Sequence changes in a minibinder against a phosphorylated carbohydrates phosphatase: effects on the predicted interface

The most distinctive residue of this site is a phenylalanine on an exposed strand of the target, a broad aromatic surface with aliphatic neighbours and acidic groups close by. The target is a phosphorylated carbohydrates phosphatase from Eubacteriales, and the binder is a 68-residue minibinder. No laboratory measurement stands behind this note: the structures and the effects on binding are all model predictions.

Target sequence: MNTTHKLHIFDMDGTILDSMPMWSTIASDYLDSYDIPHDDDVNKLIEAYTLENAAKYFIELGLDKAIDDIIKDIYDFSFNKYKNEIPAKPDMAELLKKLHETGETIILLSASPVQCAVAAFKRLNILEYFDKLFSCQDFETDKTVPETFINVAASLGFKPEDAIVYEDALYSIRSAKAAGCKTVAIYDDFARNEWDEILKTADEIFITPDKHKNITKM

Starting binder sequence: MKFRVFFLKYKKKNSDSEEYSESILIKPGNPKYGFEDFLLPKIFEDYEVEYEAKDMTEEEVLELIKKV

Structure prediction before any mutation:
């Protein structure tokens, strides 16, 4: 009976994978690969742009490519990073292993494509811990609305109150909480400006610091 | 608001490794929470766990996070 087991819903970027550094420099890295001069702050400048508007900006900087080709290039660039380079966040692989050993249900719910998750999780030897992988790109809704969490849980036979959501982003934590899920916030430095609100919103916080820091001696 | 903070040091019971993991579990609200009141403690059943508990203000927790 699924009602005696918990459902564990994991985000990918900033939660399982230390992928936010790649996203924070992707524009400058991409432009550099084509020798296109740019401002030092290009990644921050386009942070709020749609991918289409970012592509238009790159063309204005001198990139001689069609918008659709630039969009594809960015996808291929990020996919290659998931496949070959992006590490798991500290201790997250071990956490997933322990949860898998309990026999409880573990799923991914990511804004990123499933193909990126599969590539990264195969390399990191953690794919086998997941019962299902979901991408918001395959839905009509995303993690800004509580219904996404409710519907994903229901598709697996779970009520929201039996689901635990692991997330690094305030907007998703709010949606999961509004859905009736329990929420565990995972620290990611790229969300640092939201942490005062995350602390007041999440049910628990789990921090897996870099092993070179002496946090237990506080 | 107050936060119950657990500083964890843990090592798998059956492991030959001398390495241990360090984590911080934080729960807002009730300062009387024990380790067993957290959502994740069951994953530590197979671990030798040492912990220190501390109650912190929001400012203290945010300062702690900056050091991570």
């Amino acid at each position: 009976m699924n009602t005696t087991h918990k459902l564990h819903i994991f985000d990918m970027d900033g939660t399982i994978l230390d992928s936010m550094p790649m996203w924070s420099t992707i524009a400058s890295d991409y432009l550099d690969s084509y020798d296109i001069p740019h401002d030092d702050d290009v990644n921050k400048l386009i942070e709020a742009y749609t991918l289409e508007n970012a592509a238009k900006y790159f063309i204005e900087l001198g990139l001689d490519k069609a918008i659709d080709d630039i969009i594809k290039d960015i996808y291929d660039f990020s996919f290659n990073k998931y496949k070959n380079e992006i590490p798991a966040k500290p201790d997250m692989a071990e956490l997933l292993k322990k949860l898998h050993e309990t026999g409880e249900t573990i799923i991914l719910l990511s804004a990123s494509p499933v193909q990126c998750a599969v590539a990264a999780f195969k390399r990191l030897n953690i794919l086998e811990y997941f019962d299902k992988l979901f991408s918001c790109q395959d839905f009509e809704t995303d993690k800004t609305v509580p219904e996404t969490f409710i519907n994903v849980a229901a598709s697996l036979g779970f009520k929201p109150e039996d689901a635990i959501v692991y997330e690094d982003a305030l907007y998703s934590i709010r949606s999961a909480k509004a859905a009736g899920c329990k929420t565990v916030a995972i620290y990611d430095d790229f969300a640092r400006n939201e942490w005062d609100e995350i602390l007041k919103t999440a049910d628990e916080i789990f921090i897996t610091p870099d092993k070179h820091k002496n946090i237990t001696k506080m | 608001m107050k936060f119950r903070v657990f500083f964890l040091k843990y090592k798998k019971k059956n492991s030959d490794s001398e390495e241990y993991s360090e984590s911080i579990l934080i729960k807002p609200g009730n300062p009387k929470y024990g380790f067993e009141d957290f959502l994740l403690p069951k994953i530590f059943e197979d671990y030798e766990v040492e912990y220190e508990a501390k109650d912190m203000t929001e400012e203290e927790v945010l300062e702690l996070i900056k050091k991570v």

The phenylalanine is target Phe206. In the starting model, binder Ser23 and Leu25, on the second strand, and Leu40, at the start of the first helix, all lie against it. Binder Ile24 and Ile26 pair through their backbones with target Ile207 and Ile205, so the binder strand extends the target's sheet. The binder's second helix covers target Trp195 and Leu199, while target Asp91, Glu94, Lys98 and Glu204 supply charge around the site. Each trial below is compared with the parent sequence, meaning the best design so far.

Trial 1 pairs glutamine in place of Ser21 with lysine in place of Leu40. The likely effect of this double swap is that binding gets weaker, by a plain margin. Leu40 rests on target Tyr166 and Phe206 in the parent sequence; Lys40 keeps no steady contact with the target. Residue 21, on the second strand, stays at the margin of Asp91 either way. New hydrogen bonds from binder Tyr10 and Ser23 to Asp91 do not make up the difference. A charged side chain probably suits this greasy pocket poorly, though the pair was not separated. The parent sequence is unchanged.

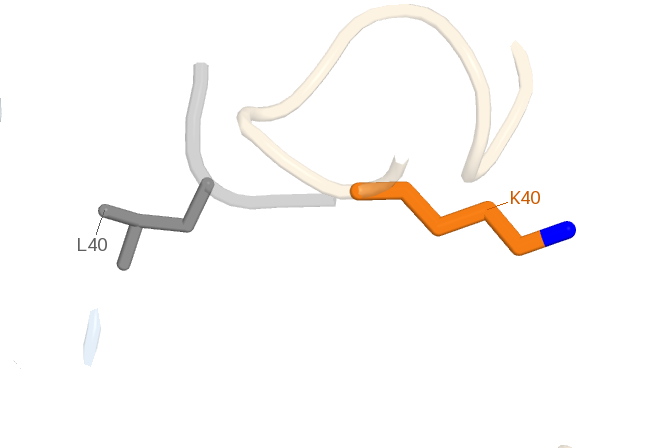
Lysine in place of Leu40, with the old binder laid onto the new pose; the old side chain is gray, the new one orange and the target blue, and no target residue is close enough to be drawn. These views use one predicted model apiece and draw its polar contacts as dashes; a bond that most other predictions lack is treated as absent in the text.

Trial 2 places glutamine in place of Leu8 and leucine in place of Tyr10, both on the first strand. All told, the double variant is predicted to bind the target much more weakly. Residue 8 has no steady target contact before or after, and residue 10 only grazes Asp91 in both models. Elsewhere, Leu40 moves from Tyr166 to Leu95 and binder Leu62 loses Trp195. These shifts hardly explain so large a drop; damage to the binder's own fold is possible but not shown. The parent sequence stands.

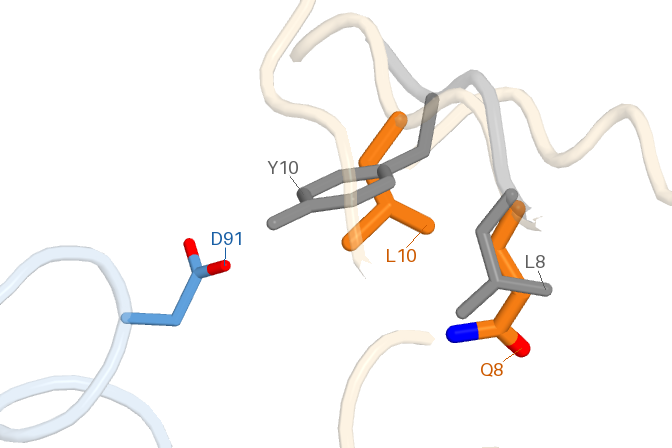
Leucine in place of Tyr10 and glutamine in place of Leu8, with the old binder laid onto the new pose, near target Asp91.

Trial 3 is a single swap, isoleucine in place of Leu39, in the loop before the first helix. Predicted effect on affinity: beneficial, by a plain margin. Leu39 lies against target Lys182 and Glu204; Ile39 keeps Glu204 and its own backbone hydrogen bond to that residue, but exchanges Lys182 for Ile164 and Val184. The branched side chain seems to find more aliphatic company here. Some contacts are lost nearby, including binder Tyr47 on Lys98. Ile39 is carried forward in the parent sequence.

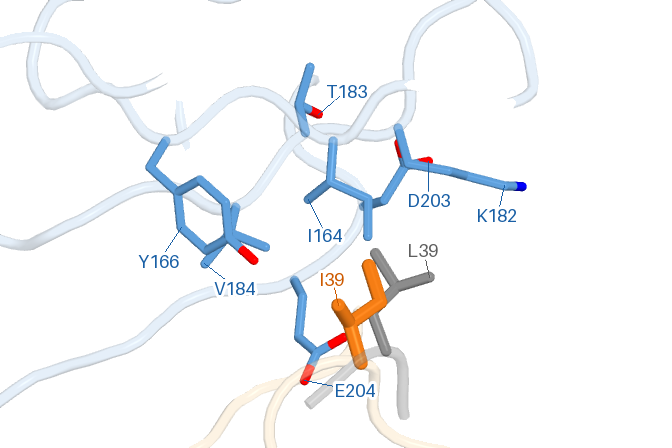
Isoleucine in place of Leu39, beside target Ile164, Tyr166, Val184 and Glu204.

Trial 4 combines phenylalanine in place of Leu40 with glutamine in place of Val68, in the C-terminal loop. The change is predicted to hurt binding, plainly. Phe40 still covers Leu95, Val184 and Phe206, but the backbone hydrogen bond from residue 40 to Glu204 is gone. Val68 sits among target Tyr187, Ile207, Pro209 and Ile215, whereas Gln68 makes only slight contact there. A polar amide is likely a poor match for that largely hydrophobic patch, although the loss cannot be assigned to one swap. Neither is kept.

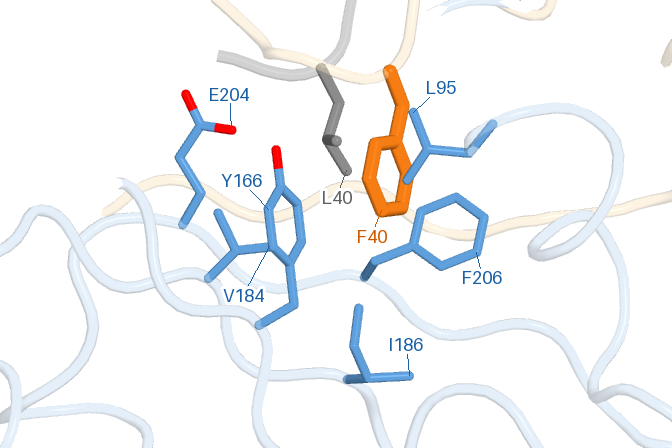
Phenylalanine in place of Leu40, near target Leu95, Val184, Glu204 and Phe206.

Trial 5 puts proline in place of Lys42, on the first helix, and asparagine in place of Leu62, on the second. Under this double swap, the interface with the target is predicted to become much stronger. The direct contacts suggest otherwise: Lys42 gives up a salt bridge with Glu104 and its packing against Leu99, and Asn62 touches Asp196 and Leu199 less than leucine does. Elsewhere, binder Lys27 trades its salt bridge with Glu204 for a side-chain hydrogen bond to the backbone of Asp203, and binder Tyr33 gains a hydrogen bond to Glu204. Those gains may contribute, but the contacts do not settle the cause. Pro42 and Asn62 both enter the parent sequence.

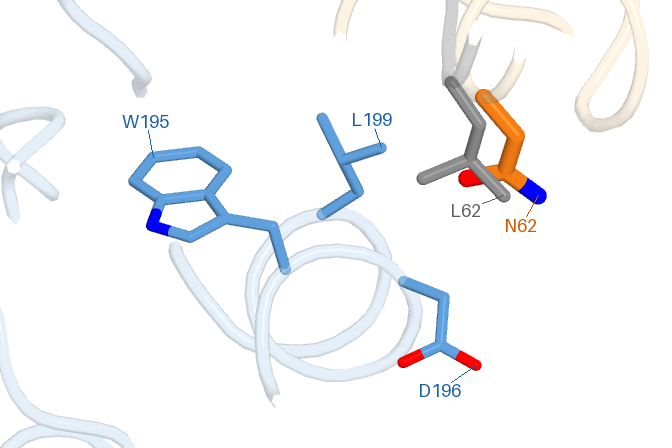
Asparagine in place of Leu62, facing target Trp195, Asp196 and Leu199.

Trial 6 tests phenylalanine in place of Lys27, on the second strand, together with leucine in place of Ile43, on the first helix. What happens to predicted binding is that it goes down, plainly. Phe27 lies on Glu204 but loses the hydrogen bond to the backbone of Asp203, and Tyr33 loses its bond to Glu204. Leu43, meanwhile, keeps Glu94 and Leu95 and adds Asp91 and Phe206. An uncharged ring beside an acidic residue is a plausible weakness, but this pair alone cannot show which swap matters. The parent sequence keeps Lys27 and Ile43.

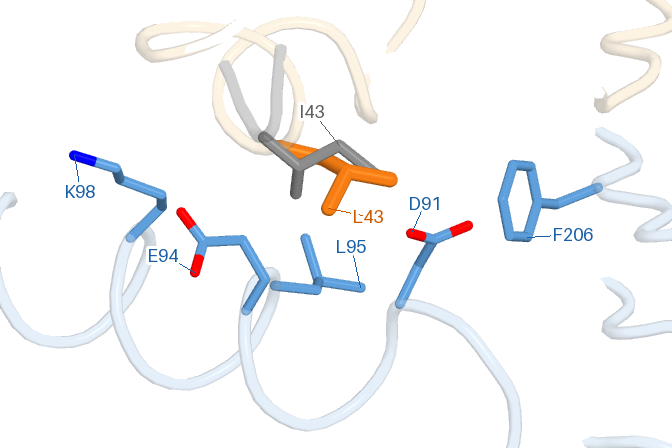
Leucine in place of Ile43, near target Asp91, Glu94, Leu95 and Phe206.

Trial 7 joins histidine in place of Tyr10 with leucine in place of Phe38, in the loop before the first helix. The likely effect is that binding gets much weaker. Tyr10 now holds Asp91 by a hydrogen bond and by packing; His10 loses both and lies only near Lys98. Leu38 still covers Glu204, as Phe38 does. The lost hold on Asp91 is the clearest local change, though the two swaps remain entangled. The parent sequence is unchanged.

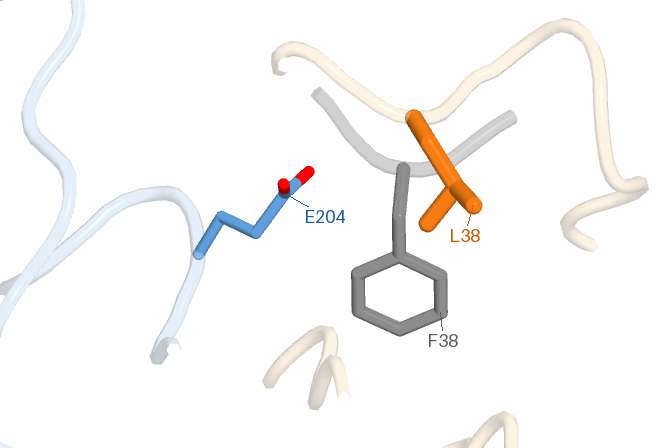
Leucine in place of Phe38, beside target Glu204.

Trial 8 introduces glutamine in place of Ile24, on the second strand, and glutamine in place of Glu45, on the first helix. All told, the double variant is predicted to bind the target more weakly, by a plain margin. Residue 24 keeps its backbone pairing with Ile207, but the side chain no longer rests on Ile215. Residue 45 stays at the edge of Lys98 while losing its negative charge. Extra backbone bonds from binder Glu18 and Tyr20 to Met218 and Thr216 do not rescue the prediction. Losing greasy contact at Ile215 may be part of the cost. Both swaps are dropped.

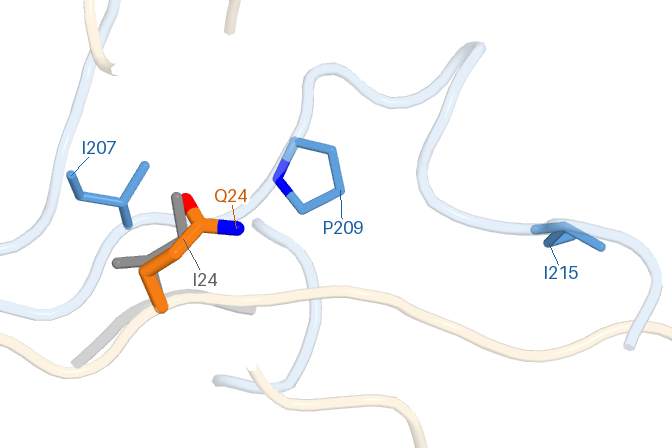
Glutamine in place of Ile24, near target Ile207, Pro209 and Ile215.

Trial 9 sets alanine in place of Ser23, on the second strand, and lysine in place of Leu64, on the second helix. Predicted effect on affinity: strongly detrimental. Ala23 still lies on Phe206, and Lys64 even gains contact with Met218, where Leu64 only skirts Ile215. Away from the swaps, Lys27 returns to a salt bridge with Glu204 and loses the Asp203 backbone, while Tyr33 loses its bond to Glu204. The contacts at the two positions do not explain the size of the fall. The parent sequence stands.

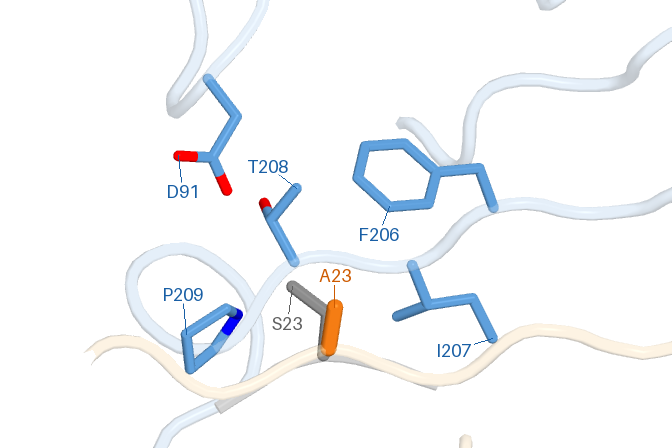
Alanine in place of Ser23, near target Asp91, Phe206, Ile207 and Pro209.

Trial 10 returns to phenylalanine in place of Lys27, this time alone. The change is predicted to hurt binding, and by a large margin. The new ring covers Glu204, but the hydrogen bonds from Lys27 to the Asp203 backbone and from Tyr33 to Glu204 both vanish. With no second swap to share the blame, the loss belongs to position 27, probably because phenylalanine replaces a positive charge in an acidic corner. Lys27 stays in the parent sequence.

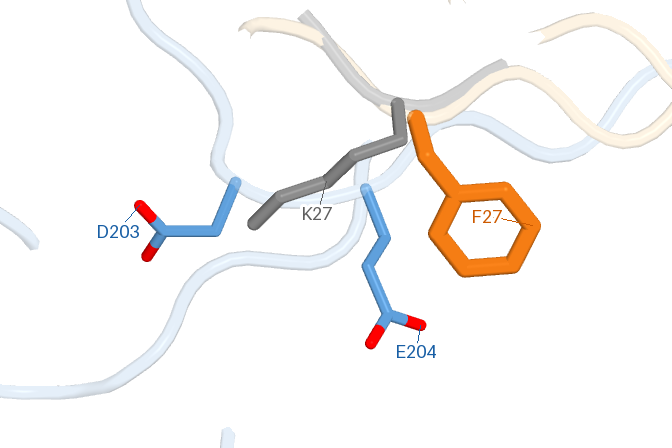
Phenylalanine in place of Lys27, beside target Asp203 and Glu204.

Trial 11 combines serine in place of Pro41 with leucine in place of Ile43, both on the first helix. Under this double swap, the interface with the target is predicted to become stronger, by a plain margin. Residue 41 has no steady target contact before or after. Leu43 keeps Glu94 and Leu95 and reaches Asp91 and Phe206 as well, while binder Lys12 gains a salt bridge with Glu94. The wider reach of Leu43 is a reasonable explanation, but a contribution from Ser41 is not excluded. Both swaps join the parent sequence.

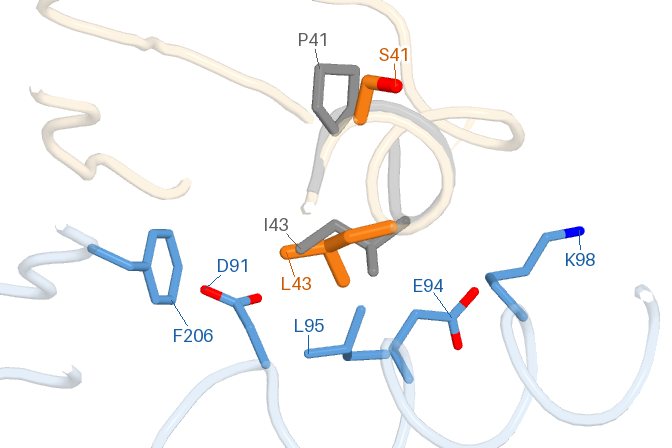
Leucine in place of Ile43 and serine in place of Pro41, near target Asp91, Glu94, Leu95 and Phe206.

Trial 12 brings isoleucine in place of Ser23 and tyrosine in place of Pro42. What happens to predicted binding is that it goes down sharply. Ile23 remains on Phe206, and Tyr42 gains packing on Lys98 and Thr102. Yet Lys12 loses its salt bridge with Glu94, Lys27 loses the Asp203 backbone, and Tyr33 loses its bond to Glu204. Added bulk at the swapped positions evidently does not pay in this model, but which swap does the harm is unresolved. Neither is kept.

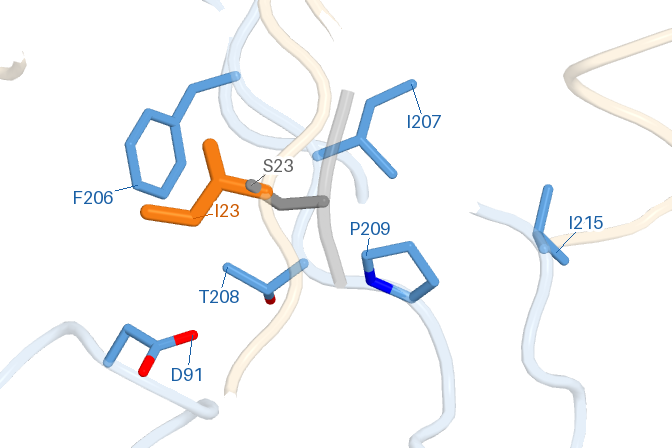
Isoleucine in place of Ser23, near target Phe206, Ile207, Pro209 and Ile215.

Trial 13 tries isoleucine in place of Lys27 and phenylalanine in place of Asn62. The likely effect is that binding gets weaker, by a plain margin. Ile27 lies on Glu204 without the hydrogen bond to the Asp203 backbone. Phe62 spreads over Asp196, Leu199 and Lys200, where Asn62 meets only Asp196. The larger contact at 62 does not offset the rest, and the loss of positive charge at 27 is again a plausible cause. The parent sequence is unchanged.

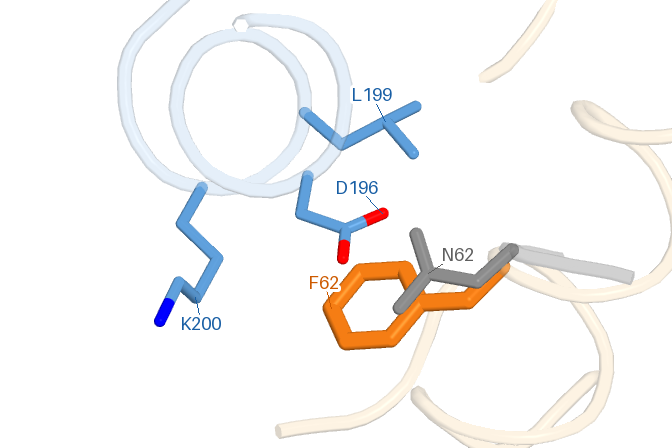
Phenylalanine in place of Asn62, near target Asp196, Leu199 and Lys200.

Trial 14 places asparagine in place of Lys12, on the first strand, and tryptophan in place of Tyr47, on the third. All told, the double variant is predicted to bind the target far more weakly. Lys12 forms a salt bridge with Glu94; Asn12 is left with slight contact. Trp47 rests on Glu94 just as Tyr47 does. Losing the charge pair is the likelier local reason, but the tryptophan is not cleared. Both swaps are dropped.

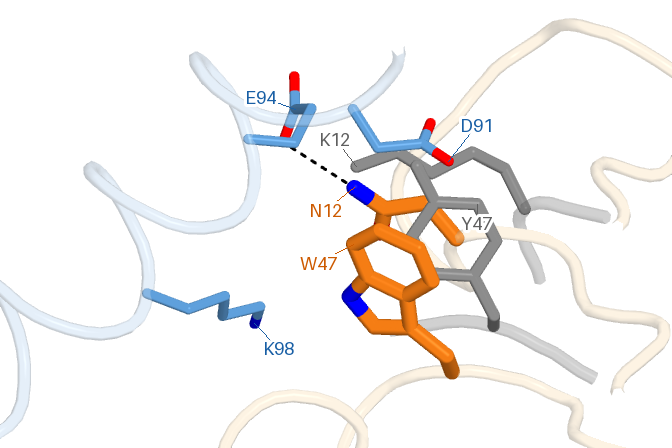
Tryptophan in place of Tyr47 and asparagine in place of Lys12, near target Asp91, Glu94 and Lys98.

Trial 15 sets tyrosine in place of Pro42 and leucine in place of Asn62. Predicted effect on affinity: strongly detrimental. Tyr42 gains a hydrogen bond to Glu104, and Leu62 adds Trp195 and Leu199 to Asp196. Even so, Lys27 loses the Asp203 backbone and Tyr33 loses Glu204. New contacts at the swapped positions therefore do not explain the result, and the two effects are not separated. The parent sequence stands.

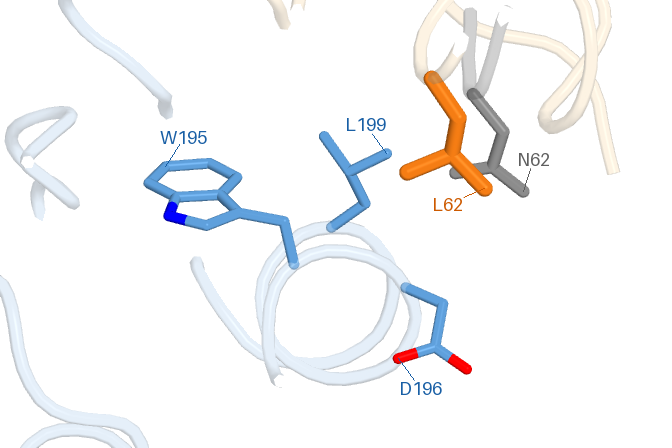
Leucine in place of Asn62, near target Trp195, Asp196 and Leu199.

The best design overall is the parent sequence set in trial 11, with Ile39, Ser41, Pro42, Leu43 and Asn62. It is predicted to bind far more strongly than the starting design.

Final binder sequence: MKFRVFFLKYKKKNSDSEEYSESILIKPGNPKYGFEDFILSPLFEDYEVEYEAKDMTEEEVNELIKKV

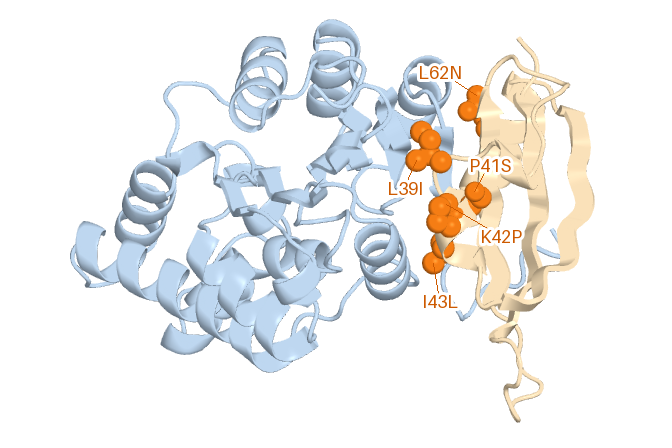
The whole final complex, with the target pale blue, the binder pale orange and the side chains that differ from the start shown as orange spheres.

Taken together, the predictions favor a binder that pairs its second strand with target Ile205 and Ile207 and sets aliphatic side chains around Phe206. Isoleucine at 39 is the one gain isolated by a single swap. Leucine at 40 outperforms lysine and phenylalanine in the pairs tried, and leucine at 43 looks favorable alongside Ser41. Ile24 and Val68 seem best left hydrophobic, since the pairs that made either one glutamine do worse.

Around this core, the target wants matched polar groups. Lysine at 27 is the firmest such requirement: phenylalanine fails there alone, and both phenylalanine and isoleucine fail in pairs. Tyr10 near Asp91 and Lys12 near Glu94 also appear worth keeping, with the doubt that comes from paired swaps. Ser23 is best left alone, as the pairs carrying alanine or isoleucine there fare much worse for reasons the contacts do not reveal.

Proline at 42 and asparagine at 62 arrive together in a large gain, and every later pair that replaces either one loses. The predictions thus warn against filling these positions with bulk merely to add contact, and against putting greasy side chains in place of the lysine beside Glu204.